Nanobody against the zinc-binding domain-containing protein of Novosphingobium: substitution notes

The target was a zinc-binding domain-containing protein from Novosphingobium, possibly one domain of a longer chain. The binder was a nanobody (VHH) of 117 residues. The structures and binding effects given here, however plausible, were all computed, and none was measured. Residues are numbered sequentially along each chain, not by an antibody scheme.

Target sequence: MARCADGLKIANSIFEAAAWSYSIRLTCKCGHTAVFDPHALWWLFERRGWNGSFVQAKRRFYCSECKKQRSWRFTAITLETCSDPPTISLPMPDEPVWKRAINRFRG

Starting nanobody: QVQLVESGGGLVQSGDSLRLSCTASGRSIKDYLMGWYRQAPGKRRELVADITTRGRTNYADSVKGRFTISRDNTKDTVYLQMNSLKPEDTAVYYCNAELEFVRLDYWGKGTQVTVSS

Backbone model:
């Protein structure tokens, strides 16, 4: 169950961000940033079998400009929710795939 | 989705130059690490060169000083200038686009480069 602050749900995972339609912003220490559609990012993690909690998920990203982009085990990437529209595109899940996932969460 | 189409391959003689182009459609390449890979018969696909979103380049040792990668984001195109070609450079050359932050990449179908002695 996600926590709330000021009446807004706080997402702790990519799935929760998608369930509440929060965009996900990634920021590298070098200043690179991108905003992702949460459903597309969730679908990427599902296809890869990766843990989508924000604590674990941040370890899967890399910045190609930073020395650390060659070692995704060391991440200087922060991950946070936002209301901004996505700035970068990923393949979206098919609607039945997403509906099945969200129904289990809410059911 | 990103579709990548390579062009510029062909048959050339040792010592010649050749310029490969890879044009993307469907998305701007501005957010992609762009690269050229090659695969000779019986060998694994290997990185030849890549170029980051900020323009930083990286080359395989076997091509340093002879090959130059560049990108033109306004044309959604990445280039590989290949000078002083050797028979060892014979391979199918593939364009790759890898999305920044995530390990999601797209591949072209490849273009044959054949260098005769």
């Amino acid at each position: 169950m996600a926590r709330c602050a000021d009446g807004l749900k706080i997402a702790n995972s990519i799935f929760e961000a998608a369930a509440w339609s929060y965009s996900i912003r990634l920021t590298c220490k070098c200043g690179h940033t991108a905003v992702f559609d949460p459903h597309a990012l969730w679908w990427l993690f599902e296809r890869r079998g990766w843990n989508g909690s924000f604590v674990q998920a941040k370890r899967r990203f890399y910045c190609s400009e930073c020395k650390k982009q060659r070692s995704w085990r060391f991440t200087a990437i922060t991950l946070e929710t936002c209301s901004d529209p996505p700035t970068i595109s990923l393949p979206m899940p098919d609607e039945p795939v997403w509906k099945r996932a969200i129904n289990r969460f809410r059911g | 989705q990103v579709q990548l189409v390579e062009s510029g391959g062909g048959l050339v003689q040792s010592g010649d130059s050749l310029r490969l182009s890879c044009t993307a459609s469907g998305r701007s390449i501005k957010d992609y690490l762009m690269g050229w890979y090659r695969q000779a018969p019986g060998k694994r696909r290997e990185l030849v060169a890549d170029i980051t979103t900020r323009g930083r380049t990286n080359y395989a040792d076997s091509v340093k000083g002879r090959f130059t990668i560049s990108r033109d984001n306004t044309k959604d195109t990445v280039y590989l200038q290949m000078n002083s070609l050797k028979p060892e450079d014979t391979a199918v050359y593939y364009c790759n686009a890898e999305l920044e932050f995530v390990r999601l990449d797209y591949w072209g179908k490849g273009t044959q480069v054949t260098v005769s002695s």

In the starting model, CDR3 did most of the work. Binder Phe101 sat in a largely hydrophobic pocket formed by target Leu26, His32, Thr33, Ala34, Phe36 and Ile77, and its backbone was hydrogen-bonded to that of target Tyr62. Around it, binder Leu99 lay against target Ile88 and Leu90, Val102 against Phe36, Leu44 and Phe61, and Arg103 against Trp50 and Tyr62. Glu98 and Glu100 made polar contacts with Tyr62, His32 and Ser64. CDR2 supplied Arg56, in a salt bridge with target Glu65, with Thr52 and Arg54 close by. CDR1 added Arg27, hydrogen-bonded to Ser89, and Asp31, next to Ile88. Each candidate below was compared with the parent sequence, meaning the best design up to that point.

The first candidate combined p.Leu33Phe in CDR1 with p.Arg56Val in CDR2. Leu33 had no steady contact with the target, while Arg56 held the salt bridge with target Glu65. For binding to the target, the pair was predicted to be very harmful, and the parent sequence was kept. The model gave no reliable placement for the binder, so no new contacts could be read. Valine has no charge to offer Glu65, which may have contributed, but the two substitutions came together and neither can be blamed alone.

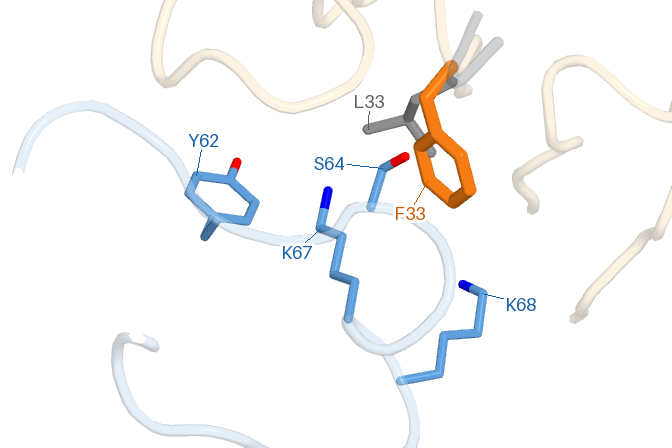
Close-up of p.Leu33Phe, with the old side chain in gray, the new one in orange and target residues Tyr62, Ser64, Lys67 and Lys68 in blue. Only one of the repeated predictions is pictured each time, with dashes for its possible hydrogen bonds; the discussion ignores those that don't recur across predictions.

The next candidate was p.Glu100Asn in CDR3. Glu100 hydrogen-bonded to target His32 and to both the side chain and backbone of Ser64. The substitution was likely a wash by prediction, and the parent sequence stayed in place. Asn100 kept the hydrogen bond to the Ser64 backbone and rested against Cys63, but it lost His32. Elsewhere, binder Glu98 gained a hydrogen bond to Ser64, while Arg56 lost its salt bridge with Glu65. Asparagine is polar like glutamate, though uncharged, which probably let it keep part of the old role.

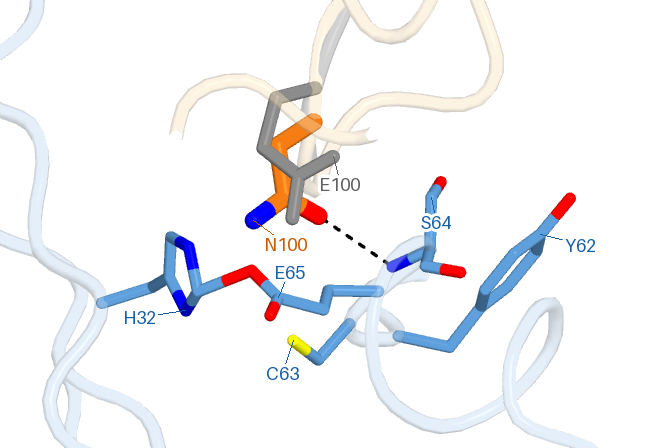
Close-up of p.Glu100Asn with target residues His32, Tyr62, Cys63, Ser64 and Glu65.

Then came p.Asp50Gly in CDR2, at a position with no steady contact with the target. If p.Asp50Gly was introduced, the prediction was looser binding, and the parent sequence was retained. Gly50 touched nothing either. The differences lay elsewhere: binder Leu99 moved off Ile88 and Glu100 lost its hydrogen bonds to Ser64, while Asp31 gained one to the backbone of Ser89. The contacts at position 50 itself do not explain the result.

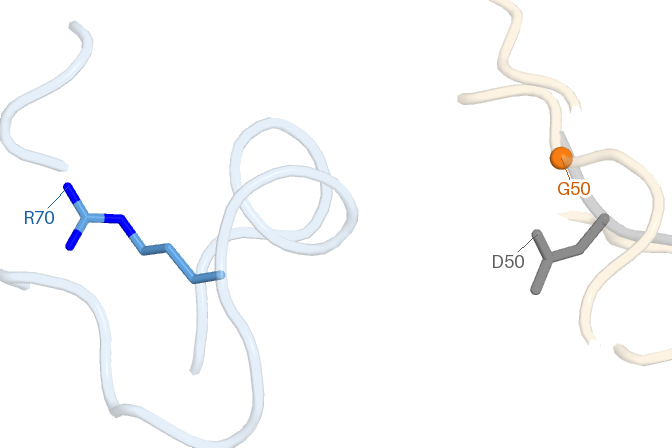
Close-up of p.Asp50Gly with target residue Arg70.

Another candidate paired p.Arg27Glu in CDR1 with p.Asp50Glu in CDR2. Arg27 had been hydrogen-bonded to target Ser89, and Asp50 was again without a steady partner. With both in place, the binder appeared, in the predictions, to bind the target more tightly, and the double variant became the new parent sequence. Glu27 now sat against target Pro91, and Glu50 formed a salt bridge with Lys68. Binder Asp31 gained a hydrogen bond to the Ser89 backbone and the backbone of Leu99 gained one to Tyr62, although Glu100 lost its bond to the Ser64 backbone. Glutamate carries the same charge as aspartate on a longer side chain, which may have helped it reach the lysine. The gain belongs to the pair, since neither substitution was tested alone.

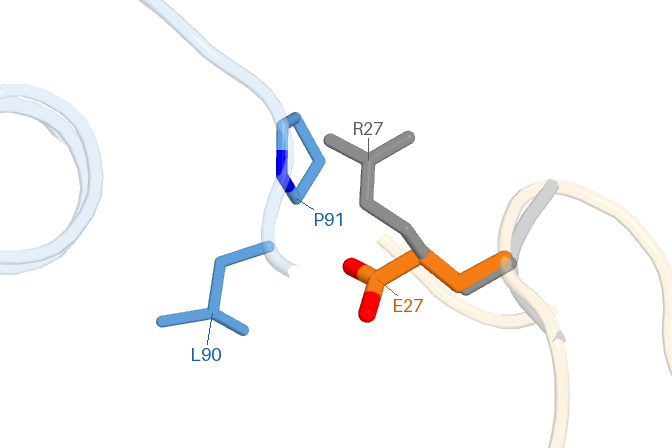
Close-up of p.Arg27Glu with target residues Leu90 and Pro91, the old binder laid onto the new pose.

In CDR3, p.Leu99Val was tried next. Leu99 rested on target Leu90, and its backbone hydrogen-bonded to Tyr62. Now, when it came to p.Leu99Val, binding to the target was predicted to get much worse, so the parent sequence was unchanged. Val99 still touched Leu90, but the backbone hydrogen bond was gone. CDR1 also rearranged: Glu27 left Pro91 for a salt bridge with target Arg47, and Asp31 left Ile88. Valine is smaller than leucine and probably filled the space less well.

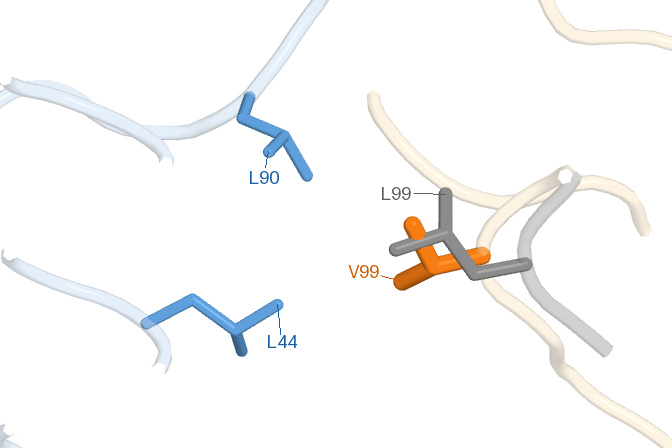
Close-up of p.Leu99Val with target residues Leu44 and Leu90.

Near the end of CDR3, p.Leu104Asn replaced a leucine that lay against target Leu44, Arg48 and Trp50. The p.Leu104Asn variant was thought to leave this binder better able to bind the target, and it was carried forward as the parent sequence. Asn104 stayed against Leu44 and Trp50 and added a hydrogen bond to Arg48, while binder Phe101 also came to touch Thr27. A polar amide probably suits a charged arginine neighbor better than a purely hydrophobic side chain does.

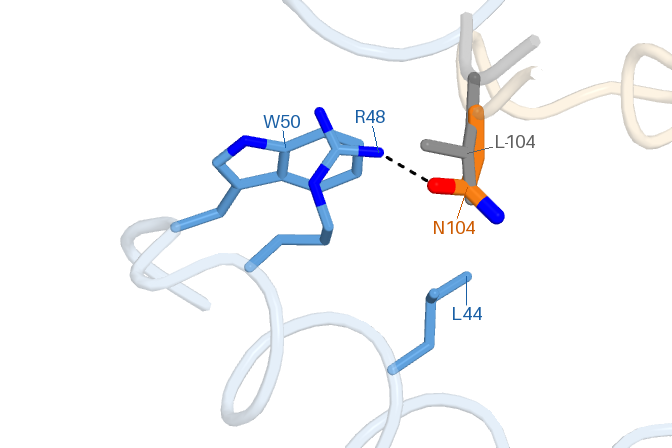
Close-up of p.Leu104Asn with target residues Leu44, Arg48 and Trp50.

The following candidate was p.Glu98Leu, also in CDR3. In the parent sequence Glu98 only leaned on target Tyr62. For binding to the target, p.Glu98Leu was predicted to be beneficial, and it joined the parent sequence. Leu98 touched Tyr62, Lys67 and Trp72, and binder Glu100 regained a hydrogen bond to Ser64. In exchange, Thr52 lost its contacts with Glu65. A hydrophobic side chain likely fits better than a charged one beside the two aromatic residues.

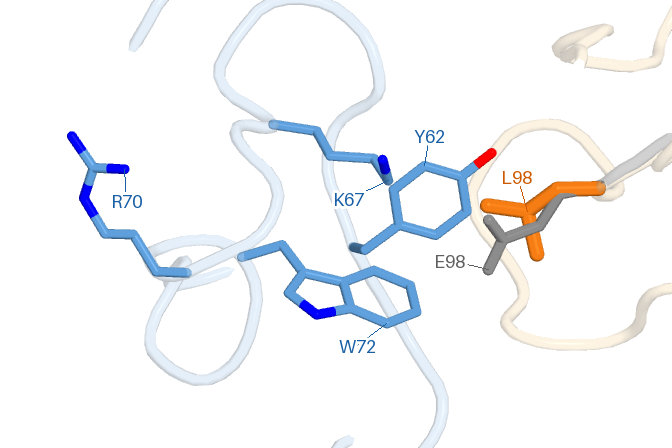
Close-up of p.Glu98Leu with target residues Tyr62, Lys67, Arg70 and Trp72.

A double candidate then put the glutamate back and emptied the central position: p.Leu98Glu with p.Phe101Gly. Leu98 touched Tyr62, Lys67 and Trp72, and Phe101 filled its pocket of Leu26, His32, Thr33, Ala34, Phe36 and Ile77. Together they were likely a severe setback, by prediction, and were not kept. The binder could not be placed reliably, so there were no contacts to compare. Earlier parent sequences had carried Glu98 and still held a clear pose, so the missing Phe101 side chain is the likelier cause, though no variant tested it alone.

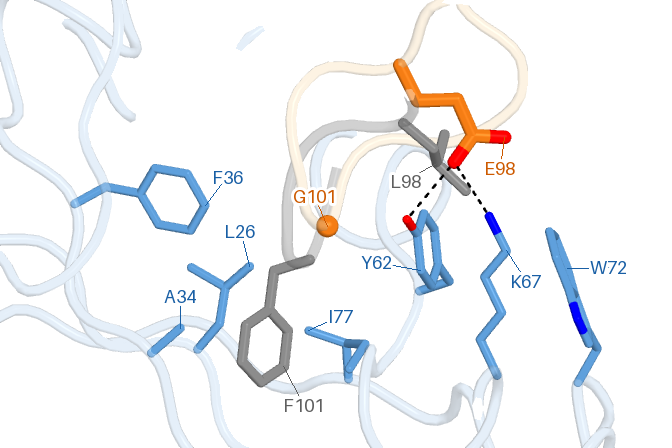
Close-up of p.Phe101Gly and p.Leu98Glu with target residues Leu26, Ala34, Phe36, Tyr62, Lys67, Trp72 and Ile77.

Position 101 came up again in p.Glu50Phe with p.Phe101Val. Glu50 now formed its salt bridge with target Lys67, and Phe101 sat in the same pocket as before. If this pair was introduced, the prediction was much looser binding, and the parent sequence stood. Phe50 lay against Lys67 and Lys68 without a salt bridge. Val101 kept Leu26, Ala34, Phe36 and the backbone pairing with Tyr62, but lost His32, Thr33 and Ile77. Both a lost charge and a smaller side chain could have contributed, and the pair does not separate them.

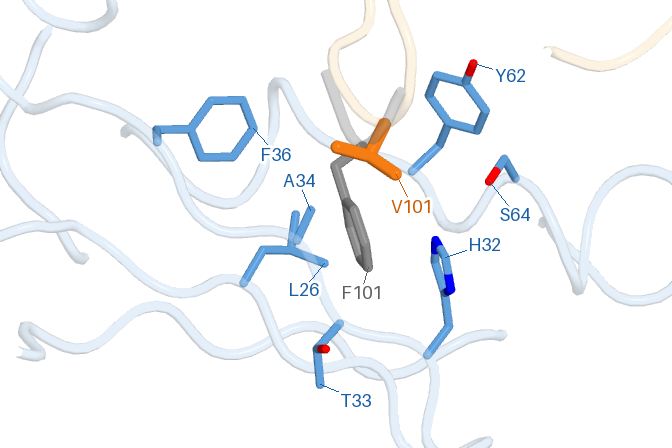
Close-up of p.Phe101Val with target residues Leu26, His32, Thr33, Ala34, Phe36, Tyr62 and Ser64.

A further pair was p.Leu98Thr with p.Phe101Leu, which altered the same two CDR3 contacts with Tyr62, Lys67 and Trp72 and with the central pocket. With both, the binder appeared, in the predictions, to bind the target far less tightly, and neither was adopted. Thr98 kept only Tyr62. Leu101 touched His32, Ala34 and Cys63 and kept its backbone pairing with Tyr62, but missed the rest of the pocket. Both new side chains are smaller than the old ones, which probably cost contact, though the share of each is unknown.

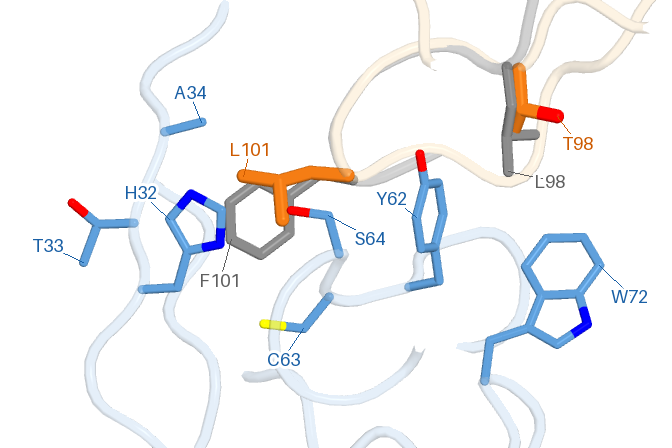
Close-up of p.Phe101Leu and p.Leu98Thr with target residues His32, Thr33, Ala34, Tyr62, Cys63, Ser64 and Trp72.

In CDR1, p.Asp31Tyr replaced an aspartate that touched target Ile88 and hydrogen-bonded to the Ser89 backbone. Now, when it came to p.Asp31Tyr, binding to the target was predicted to get much worse, and Asp31 stayed. Tyr31 lay against Ser89, Leu90 and Pro91, but the whole binder shifted. Arg56 lost its salt bridge with Glu65 and ended near the like-charged Lys68, and Glu100 lost its hydrogen bond to His32. The tyrosine is much larger than the aspartate, and its bulk may have forced the shift.

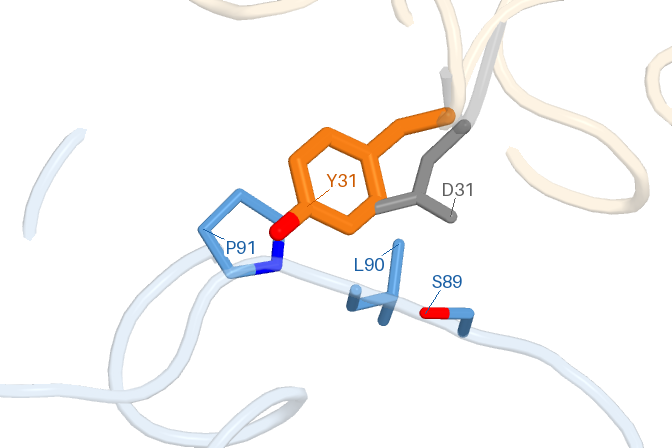
Close-up of p.Asp31Tyr with target residues Ser89, Leu90 and Pro91, the old binder laid onto the new pose.

The next candidate tested position 101 by itself with p.Phe101Asp, against the same pocket and backbone pairing. The p.Phe101Asp variant was thought to leave this binder far less able to bind the target, and the parent sequence was kept. Asp101 gained hydrogen bonds to His32 and Ser64 and kept the backbone pairing with Tyr62, but of the pocket it touched only His32 and Ala34. The salt bridge between Arg56 and Glu65 was also lost. A small charged side chain is probably a poor match for a mostly hydrophobic pocket, even with new polar partners.

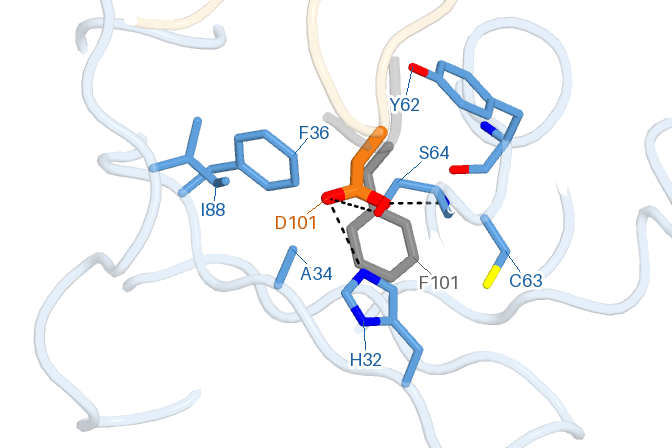
Close-up of p.Phe101Asp with target residues His32, Ala34, Phe36, Tyr62, Cys63, Ser64 and Ile88.

The opposite change in size followed at the same position, p.Phe101Trp, again replacing the phenylalanine in the pocket. For binding to the target, p.Phe101Trp was predicted to be very harmful, and Phe101 remained. Trp101 kept every pocket contact and added Cys28 and Cys63. Even so, Arg56 lost its salt bridge with Glu65, and Glu100 lost His32. Tryptophan is bulkier than phenylalanine, so it may have filled the pocket at the expense of its neighbors.

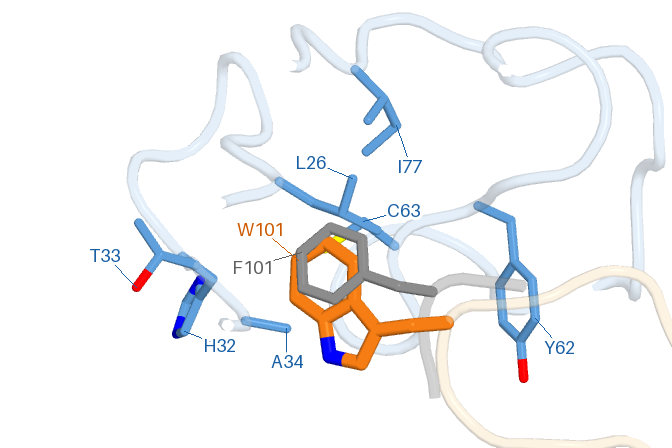
Close-up of p.Phe101Trp with target residues Leu26, His32, Thr33, Ala34, Tyr62, Cys63 and Ile77.

Next to it, p.Arg103Gly removed a side chain that lay against target Arg60, Tyr62 and Trp72, at a residue whose backbone paired with that of Arg60. This was likely a severe setback, by prediction, and was not carried forward. Gly103 made only marginal contact with Arg48, and the binder shifted. Glu27 came away from Pro91 and Asp31 lost its hydrogen bond to the Ser89 backbone, while Thr52 gained one to Glu65. Glycine has no side chain to replace the arginine's contacts, which probably accounts for part of the loss.

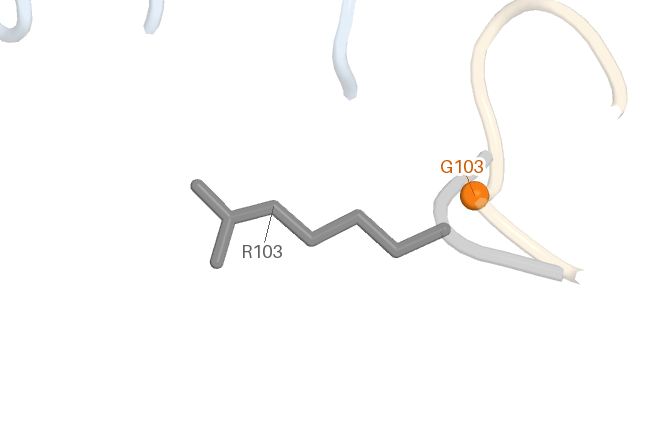
Close-up of p.Arg103Gly, the old binder laid onto the new pose, with no target residue close enough to be drawn.

Back in CDR2, p.Arg56Asp reversed the charge at a residue that formed a salt bridge with target Glu65 and hydrogen-bonded to its backbone. If p.Arg56Asp was introduced, the prediction was much looser binding, and Arg56 was kept. Asp56 found a salt bridge with Lys68 instead, while Glu100 left His32 and the backbone of Asp105 lost its hydrogen bond to Arg48. An aspartate cannot pair with Glu65 and would tend to repel it, and the new partner apparently did not make up for that.

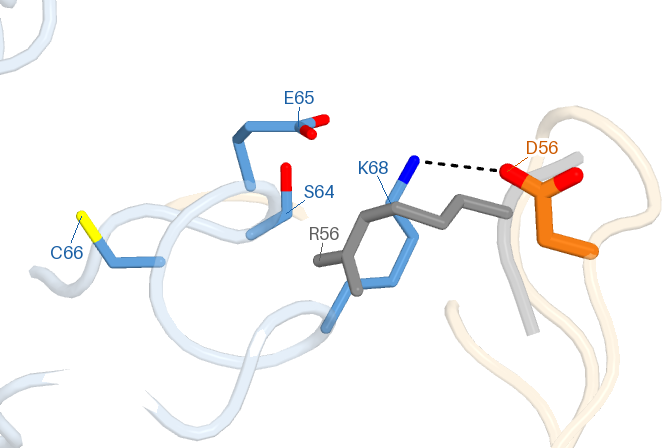
Close-up of p.Arg56Asp with target residues Ser64, Glu65, Cys66 and Lys68.

The last candidate joined p.Tyr32Ile in CDR1 with p.Phe101Ile. Tyr32 made only slight contact with target Leu90, whereas Phe101 filled the central pocket. With both, the binder appeared, in the predictions, to bind the target far less tightly, and the parent sequence stood. No dependable pose came out, so the new contacts are unknown. Isoleucine is hydrophobic but lacks the aromatic ring of phenylalanine, a likely part of the problem, although the Tyr32 change cannot be ruled out.

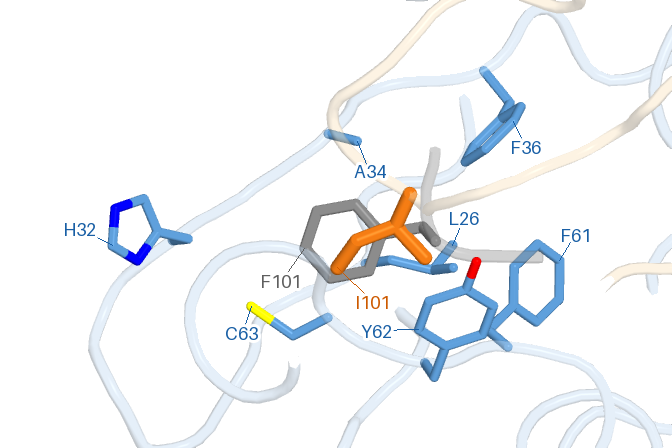
Close-up of p.Phe101Ile with target residues Leu26, His32, Ala34, Phe36, Phe61, Tyr62 and Cys63.

The best design overall was therefore the parent sequence that already carried p.Arg27Glu, p.Asp50Glu, p.Leu104Asn and p.Glu98Leu. It was predicted to bind far better than the starting nanobody.

Final nanobody: QVQLVESGGGLVQSGDSLRLSCTASGESIKDYLMGWYRQAPGKRRELVAEITTRGRTNYADSVKGRFTISRDNTKDTVYLQMNSLKPEDTAVYYCNALLEFVRNDYWGKGTQVTVSS

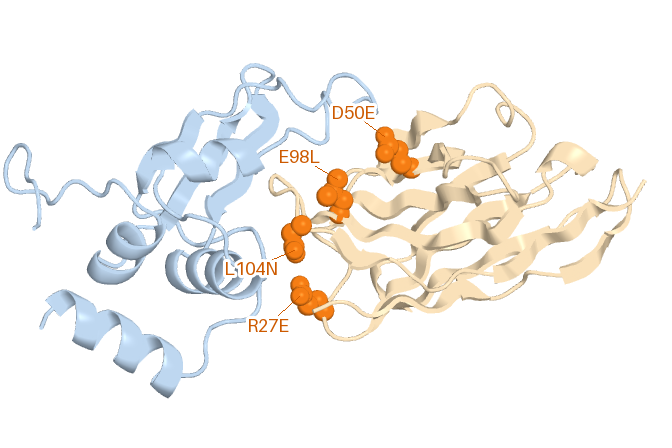
The whole final complex, with the target in pale blue, the binder in pale orange and the side chains that differ from the start as orange spheres.

Taken together, the predictions favor a binder that puts phenylalanine at position 101, in the pocket of target Leu26, His32, Thr33, Ala34, Phe36 and Ile77. Aspartate and tryptophan each failed there alone, and glycine, valine, leucine and isoleucine failed alongside other substitutions, so both polar and differently sized replacements are best avoided. Next to it, leucine is favored at 99 over the smaller valine, and at 98, beside Tyr62 and Trp72, over glutamate. Arginine at 103 should not be cut back to glycine, and asparagine at 104 is favored over leucine beside Arg48. Position 100 seems more forgiving, since asparagine did about as well as glutamate in the starting design.

Charge matters at the edges. Position 56 wants a positive side chain facing Glu65, and an acid there is to be avoided. Position 50 favors an acid near Lys67 and Lys68: glycine was worse than aspartate, while the evidence for glutamate comes only from paired substitutions. Glutamate at 27 likewise rests on a pair. At 31, the small aspartate is preferred to a bulky tyrosine. The effects of changing Tyr32 and Leu33 remain open, because neither was tested alone.